# Designing an antibody against a DapH/DapD/GlmU-related protein

The target was a bacterial DapH/DapD/GlmU-related protein, possibly a single domain of it. Its site spanned strands and loops, mixing nonpolar side chains with polar groups and lysines.

Target sequence: SLMGGCYAHPIVIEDNVWVGAGVHIMGGVTVGRNSVIGAGSVVTKSIPENVIAAGVPCKVIREITDEDKTGFLP

Starting antibody Fv: VH: EVQLVQSGAEVKKPGESLKISCQSSGYSFTNSLIGWVRQMPGKGLEWMGIIFPLKNVIRYSPSFQGQVTISADKSISTAYLQWSSLKASDTAMYYCVREDYGSTPDDFDYWGQGTLVTVSS VL: AIQLTQSPSSLSASVGDRVTITCRASQGTYDHVAWYQQKPGKAPKLLIYDADKLESGVPSRFSGSGSGTDFTLTISSLQPEDFATYYCQQWSVNGYTFGGGTKVEIK

A model of the two together, with the target as the first chain:
Amino acid sequence: SLMGGCYAHPIVIEDNVWVGAGVHIMGGVTVGRNSVIGAGSVVTKSIPENVIAAGVPCKVIREITDEDKTGFLP
Amino acid sequence: EVQLVQSGAEVKKPGESLKISCQSSGYSFTNSLIGWVRQMPGKGLEWMGIIFPLKNVIRYSPSFQGQVTISADKSISTAYLQWSSLKASDTAMYYCVREDYGSTPDDFDYWGQGTLVTVSS
Amino acid sequence: AIQLTQSPSSLSASVGDRVTITCRASQGTYDHVAWYQQKPGKAPKLLIYDADKLESGVPSRFSGSGSGTDFTLTISSLQPEDFATYYCQQWSVNGYTFGGGTKVEIK
């Protein structure tokens, strides 16, 4: 049973997420799979999968595209 | 009940310093961001910058970088906008705004009443 | 920075008219667009967020639409209390910008 009013708000980072240096992620936020969070961002809302997001507050810039992936194919 | 209460109107001369305030209540101050918006007489709205008080992370609009200082005091749930040397062109209404986290909306859902700053010789 | 161009800059309409205001972004915004209403002497009030979602407490005659670079605020049946200036706003990694505003006058 619950013993008090103090409660952690979990942060969920899904698979294959890249998080830049100095990122602040608020409690209760999920960062969706494959997404990229730019350095210095403050993530106040959950971030969908497969996006690039950055800023203060962190906002989705765009979806990750095939062009973004082509540079890494062997 | 979320409220943002701003300090009163100011009449200043060019070259003087000024610090105006925005005191928050009705929510956890550290769970949101506070922004500042300028509205020059008869003109539209201009975003000036935003602060995340919990970590003291500040971001300025490029147009206002170096022109003003944004700060916060978590102990009294208050954000500030400050000029070291006012110009006549700083004459405007200044609003503080909240962006909360975790739920909708994620834009400026609460606005202060405004602080009118008049800078004239 | 993203520039927002609102059209028209002003309009006059009768009570009961359908009013449409447009907002064009200089580049894509990933639909992070909001609409605000400002009455004379008052702070702006949020109406629409995420392009098409109605803020709590806002009458259903207000609606938003659009995607990419072109966004629209519609008032389906104009009321006397809707006399105001309306602003679109985008938010992105480059920060927030507002449109120039559209003044709605009731005939």

Residues are numbered sequentially along each chain, and the antibody's are marked heavy or light. All structures and outcomes here are a structural model's predictions, plausible but untested by experiment. Each design was built on and compared with the incumbent, the best design up to that point.

## Heavy D106A and light H32Y

Heavy D106A with light H32Y made predicted binding much stronger, and the design became the incumbent. Light Tyr32 kept the histidine's hydrogen bond to the backbone of target Val60, while its larger ring packed against target Lys59 and Val60. Heavy Ala106 gave up the aspartate's contacts, and the salt bridge to target Lys59 passed from heavy Glu99 to heavy Asp107. Either replacement could have driven the gain.

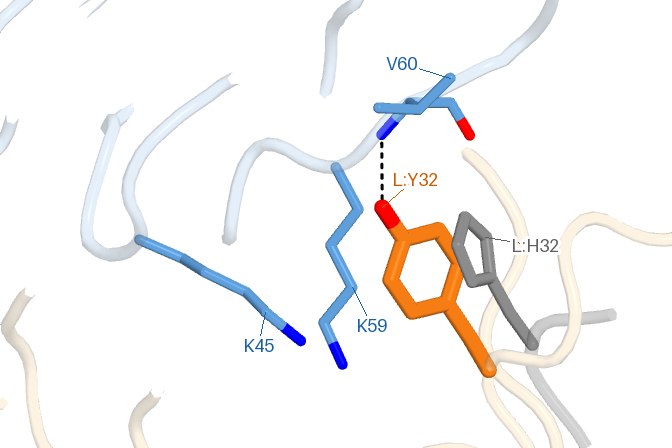
Light H32Y is shown with target Lys45, Lys59 and Val60, the old side chain in gray, the new in orange and the target residues in blue. Only one of the repeated predictions is pictured each time, with dashes for its possible hydrogen bonds; the text goes by what most predictions agree on, which may be fewer bonds.

## Heavy N31G/L33T and light Y32F/D50S

Heavy N31G/L33T with light Y32F/D50S gave a much poorer predicted binder, which could not be placed reliably on the target. In the incumbent, heavy Leu33 lay against target Val56 and Pro57, and light Asp50 paired with target Lys45. Losing nonpolar bulk and a complementary charge may both have hurt.

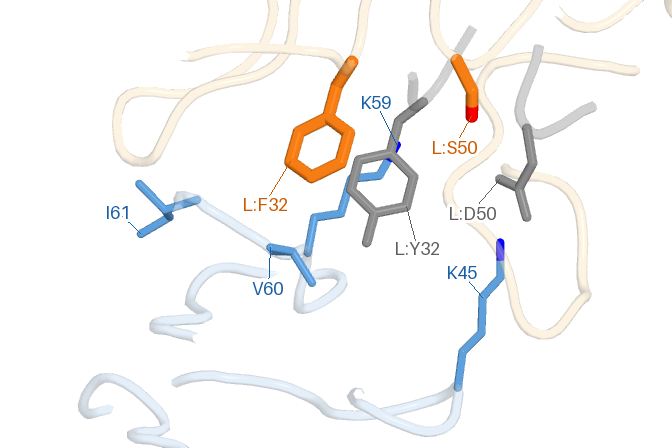
Light Y32F/D50S is shown with target Lys45, Lys59, Val60 and Ile61.

## Heavy G102V and light D50P

Predicted binding was weaker with heavy G102V and light D50P. The glycine's backbone hydrogen bonds to target Thr44 and Ser46 disappeared, as did the aspartate's salt bridge to target Lys45. Light Tyr32 also lost its hydrogen bond. Valine and proline both restrict the backbone and may have reshaped their loops.

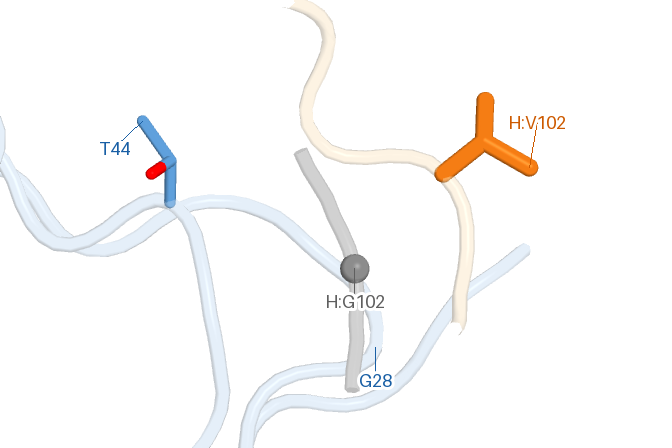
Heavy G102V appears beside target Gly28 and Thr44.

## Heavy R59G/S103M

Heavy R59G/S103M was predicted to diminish binding. Glycine left little of the arginine's packing against target Val56, and heavy Met103 traded a backbone bond with target Ser46 for contact with target His9. The antibody shifted, moving heavy Leu33 from target Val56 and Pro57 onto Val42 and Thr44.

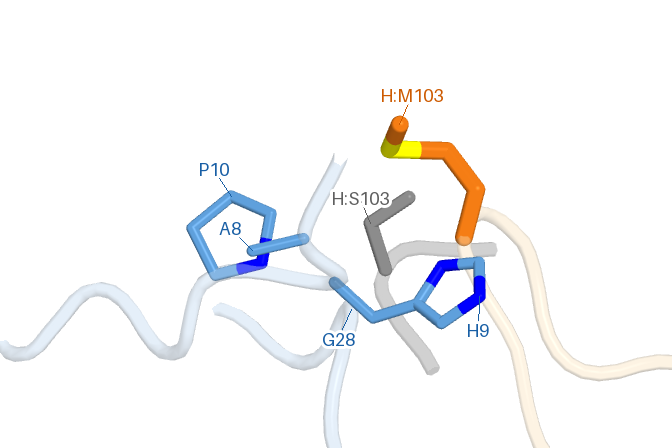
Heavy S103M is shown near target Ala8, His9, Pro10 and Gly28, with the old binder laid onto the new pose.

## Heavy F52R/Y101L and light Y32D/D50E

With heavy F52R/Y101L and light Y32D/D50E, predicted binding was far weaker, and no dependable pose emerged. Three contacting rings were removed at once, including heavy Phe52, which had covered target His24, Met26 and Val42. Arginine's charge was probably ill suited to that largely nonpolar patch.

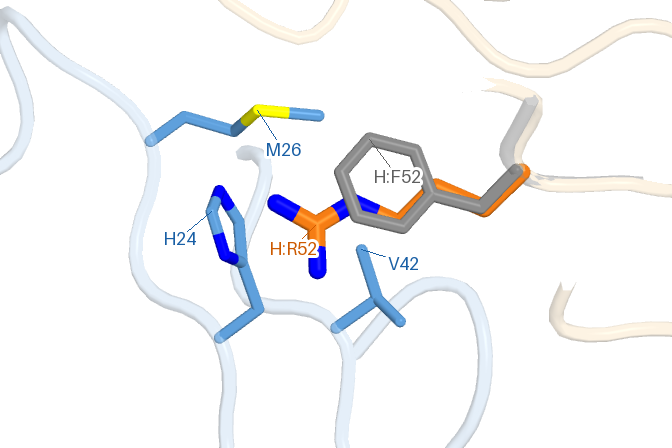
Heavy F52R is overlaid on the earlier pose beside target His24, Met26 and Val42.

## Heavy G102W/D107E

Heavy G102W/D107E produced a poorer predicted binder. Tryptophan reached target His9 but lacked the glycine's backbone bonds to target Thr44 and Ser46. Heavy Glu107 kept the negative charge yet lost the salt bridge to target Lys59, a reminder that ion pairs also depend on geometry.

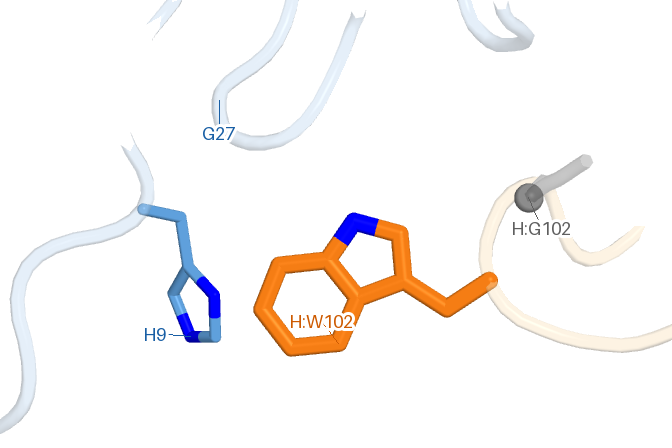
Heavy G102W is shown near target His9 and Gly27, with the old binder laid onto the new pose.

## Heavy E99H/P105S

Heavy E99H/P105S weakened predicted binding. Histidine added a hydrogen bond to target Thr44, and serine replaced the proline's packing against target Lys45 with a backbone hydrogen bond. However, heavy Val57 left target Val42, and hydrogen bonds to target Ser46 and Pro57 were lost, perhaps outweighing the gains.

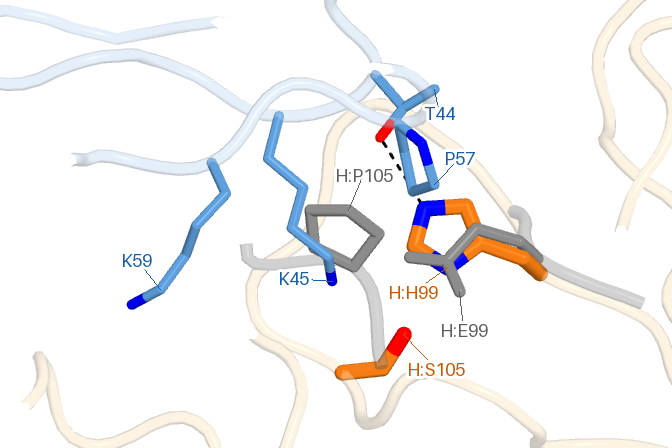
Heavy E99H/P105S appears with target Thr44, Lys45, Pro57 and Lys59.

## Heavy L33F/Y101A

Heavy L33F/Y101A was predicted to boost binding and was carried forward. Where leucine had reached target Val56 and Pro57, heavy Phe33 also covered Val42 and Thr44. Heavy Ala101 gave up the tyrosine's contacts with target Met26 and Gly27 but bonded to Thr44 through its backbone.

The pose shifted, bringing heavy Lys55 against target His24 and Met26 and breaking the backbone bonds of heavy Gly102. Removing one ring near target Thr44 may have made room for the other, though neither replacement was tested alone.

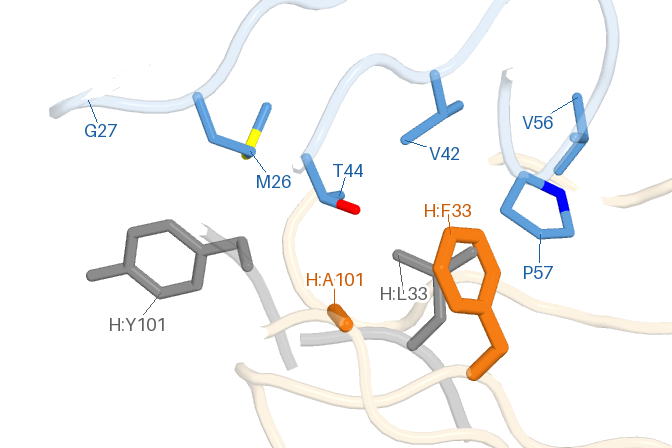
Heavy L33F/Y101A is shown with target Met26, Gly27, Val42, Thr44, Val56 and Pro57.

## Heavy F52E and light Y30W

The design with heavy F52E and light Y30W was a far poorer predicted binder, with no trustworthy pose. Heavy Phe52 had rested on target Met26, Val42 and Thr44, and light Tyr30 on target Ile61. Burying a carboxylate is costly, which made glutamate the likelier cause.

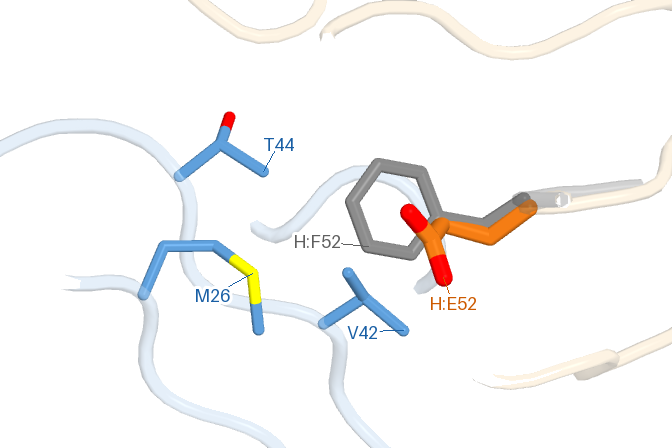
Heavy F52E is overlaid on the earlier pose beside target Met26, Val42 and Thr44.

## Heavy L54I/D107K

Predicted binding was weaker after heavy L54I/D107K. Isoleucine packed against target Met26, which leucine had only grazed, but the charge reversal at heavy position 107 removed the salt bridge to target Lys59. Repulsion between the lysines may have contributed.

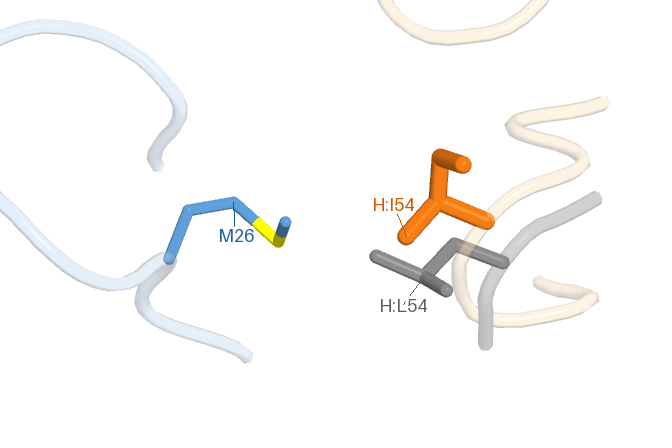
Heavy L54I appears beside target Met26.

## Heavy I50L/G102P/P105Y and light V93R

Heavy I50L/G102P/P105Y with light V93R was predicted to diminish binding sharply. Light Arg93 kept the valine's contact with target Ala54 but lost Ile61, plausibly because a long, charged side chain fitted that nonpolar spot badly. Heavy Arg59 also lost its hold on target Gly40 and Val56. New packing by heavy Tyr105 against target Lys45 and Lys59 apparently did not compensate.

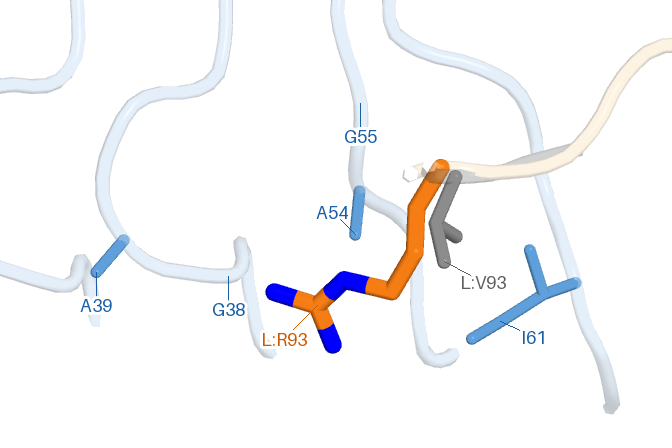
Light V93R is shown with target Gly38, Ala39, Ala54, Gly55 and Ile61.

## Heavy F52W/V57D

Heavy F52W/V57D left predicted binding much weaker. Tryptophan retained the phenylalanine's partners and added target His24. Heavy Asp57 hydrogen-bonded to that histidine, but lost the valine's contact with target Val56 and put a charge against target Val42. That mismatch could explain the result, although the bulkier ring may share the blame.

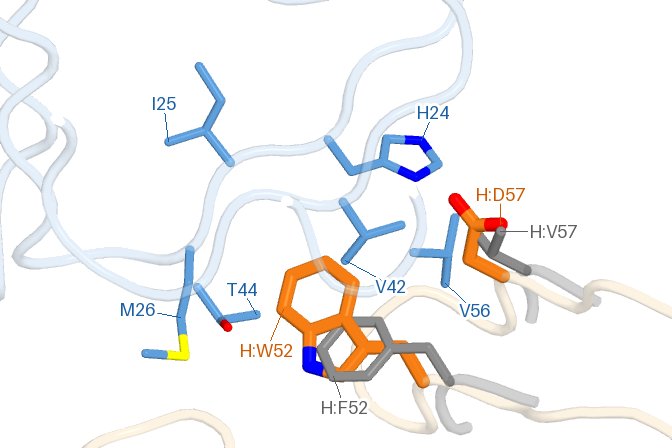
Heavy F52W/V57D appears with target His24, Ile25, Met26, Val42, Thr44 and Val56.

## Heavy F33R/T104S

Heavy F33R/T104S made a much poorer predicted binder whose placement was uncertain. Heavy Thr104 had only brushed target Lys45, whereas heavy Phe33 had sat among target Val42, Thr44, Val56 and Pro57. Exchanging that ring for a charged group probably did most of the damage.

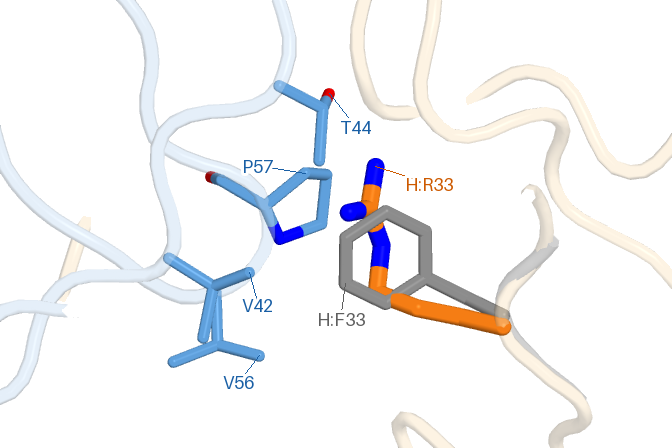
Heavy F33R is overlaid on the earlier pose beside target Val42, Thr44, Val56 and Pro57.

## Heavy L54A/G102Q

Heavy L54A/G102Q gave a better predicted binder and became the incumbent. Both positions made only glancing contact before and after. Heavy Ser103 gained a backbone hydrogen bond to target Lys45 while heavy Asp107 lost its salt bridge, so the contacts did not clearly explain the gain. Heavy Gly102 may have become easier to replace once the pose shift had broken its backbone bonds.

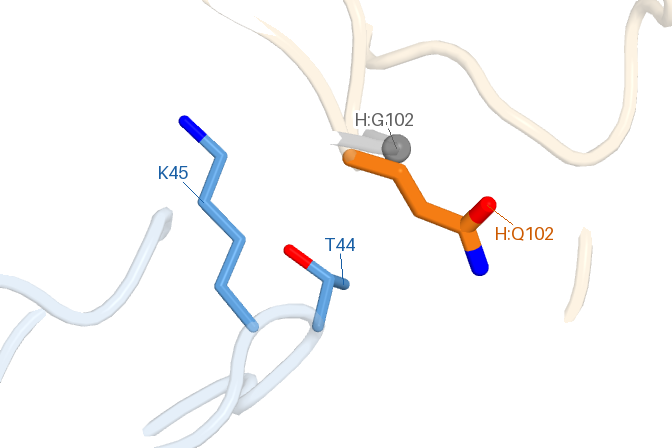
Heavy G102Q is shown beside target Thr44 and Lys45.

## Heavy S28D/T104D

Heavy S28D/T104D left predicted binding essentially unchanged, and the incumbent stayed. Neither original residue had a steady target contact. Of the new aspartates, only heavy Asp104 grazed the target, at Lys45, without forming a salt bridge.

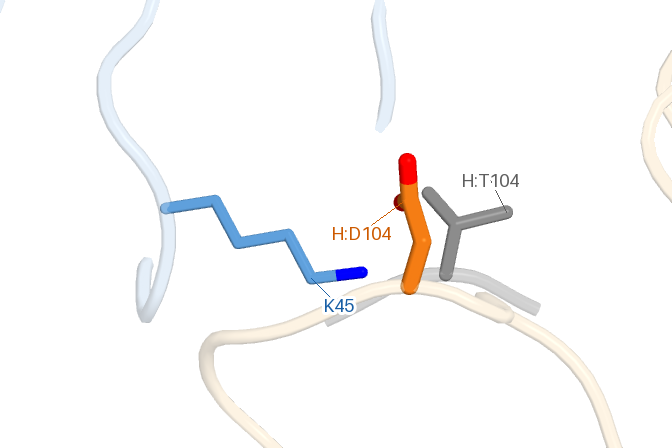
Heavy T104D appears beside target Lys45.

## Heavy S103T/T104P and light T29W/Y30K

Predicted binding was stronger with heavy S103T/T104P and light T29W/Y30K, and all four replacements were kept. Light Trp29 reached target Ile61 from a position that had made no steady contact. Light Lys30 stayed on Ile61 but lost the tyrosine's packing against target Val60 and Arg62. Neither new heavy residue held the target, and the serine's bond to target Lys45 was gone. Covering Ile61 with a broad ring may have helped, as may loop stiffening by proline.

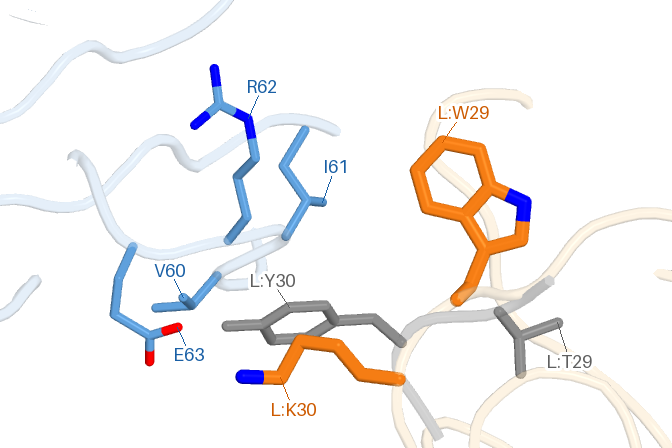
Light T29W/Y30K is shown with target Val60, Ile61, Arg62 and Glu63.

## The resulting antibody

That design was the best overall and a much better predicted binder than the start. It carried heavy L33F/L54A/Y101A/G102Q/S103T/T104P/D106A and light T29W/Y30K/H32Y, and its interface was modelled with confidence.

Final sequence: VH: EVQLVQSGAEVKKPGESLKISCQSSGYSFTNSFIGWVRQMPGKGLEWMGIIFPAKNVIRYSPSFQGQVTISADKSISTAYLQWSSLKASDTAMYYCVREDAQTPPADFDYWGQGTLVTVSS VL: AIQLTQSPSSLSASVGDRVTITCRASQGWKDYVAWYQQKPGKAPKLLIYDADKLESGVPSRFSGSGSGTDFTLTISSLQPEDFATYYCQQWSVNGYTFGGGTKVEIK

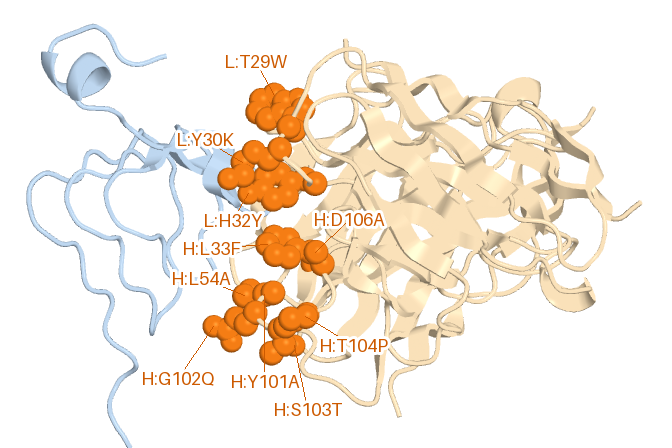
The whole final complex is shown with the target in pale blue, the binder in pale orange and side chains that differ from the start as orange spheres.

## What this target wants from a binder

The predictions favored nonpolar cover for target Met26, Val42, Thr44, Val56 and Pro57, supplied by heavy Phe33 and Phe52 with heavy Val57 alongside. Long side chains at heavy Lys55 and Arg59 flanked this patch, while small heavy Ala101 and polar heavy Gln102 ended up hydrogen-bonded to target Thr44.

Around target Ala54 and Pro57 through Ile61, they favored aromatic light Trp29, Tyr32, Trp91 and Tyr96, plus compact light Val93. Light Tyr32 and Trp91 combined packing with hydrogen bonds to the target backbone, though light Trp91 and Tyr96 were never varied.

The clearest thing to avoid was charge at heavy positions 33, 52 and 57 or light positions 32 and 93. Every such design had much weaker predicted binding, although each carried other replacements too. Designs that replaced light Asp50 or heavy Asp107 also fared worse, and new contacts often failed to pay off when established ones were lost.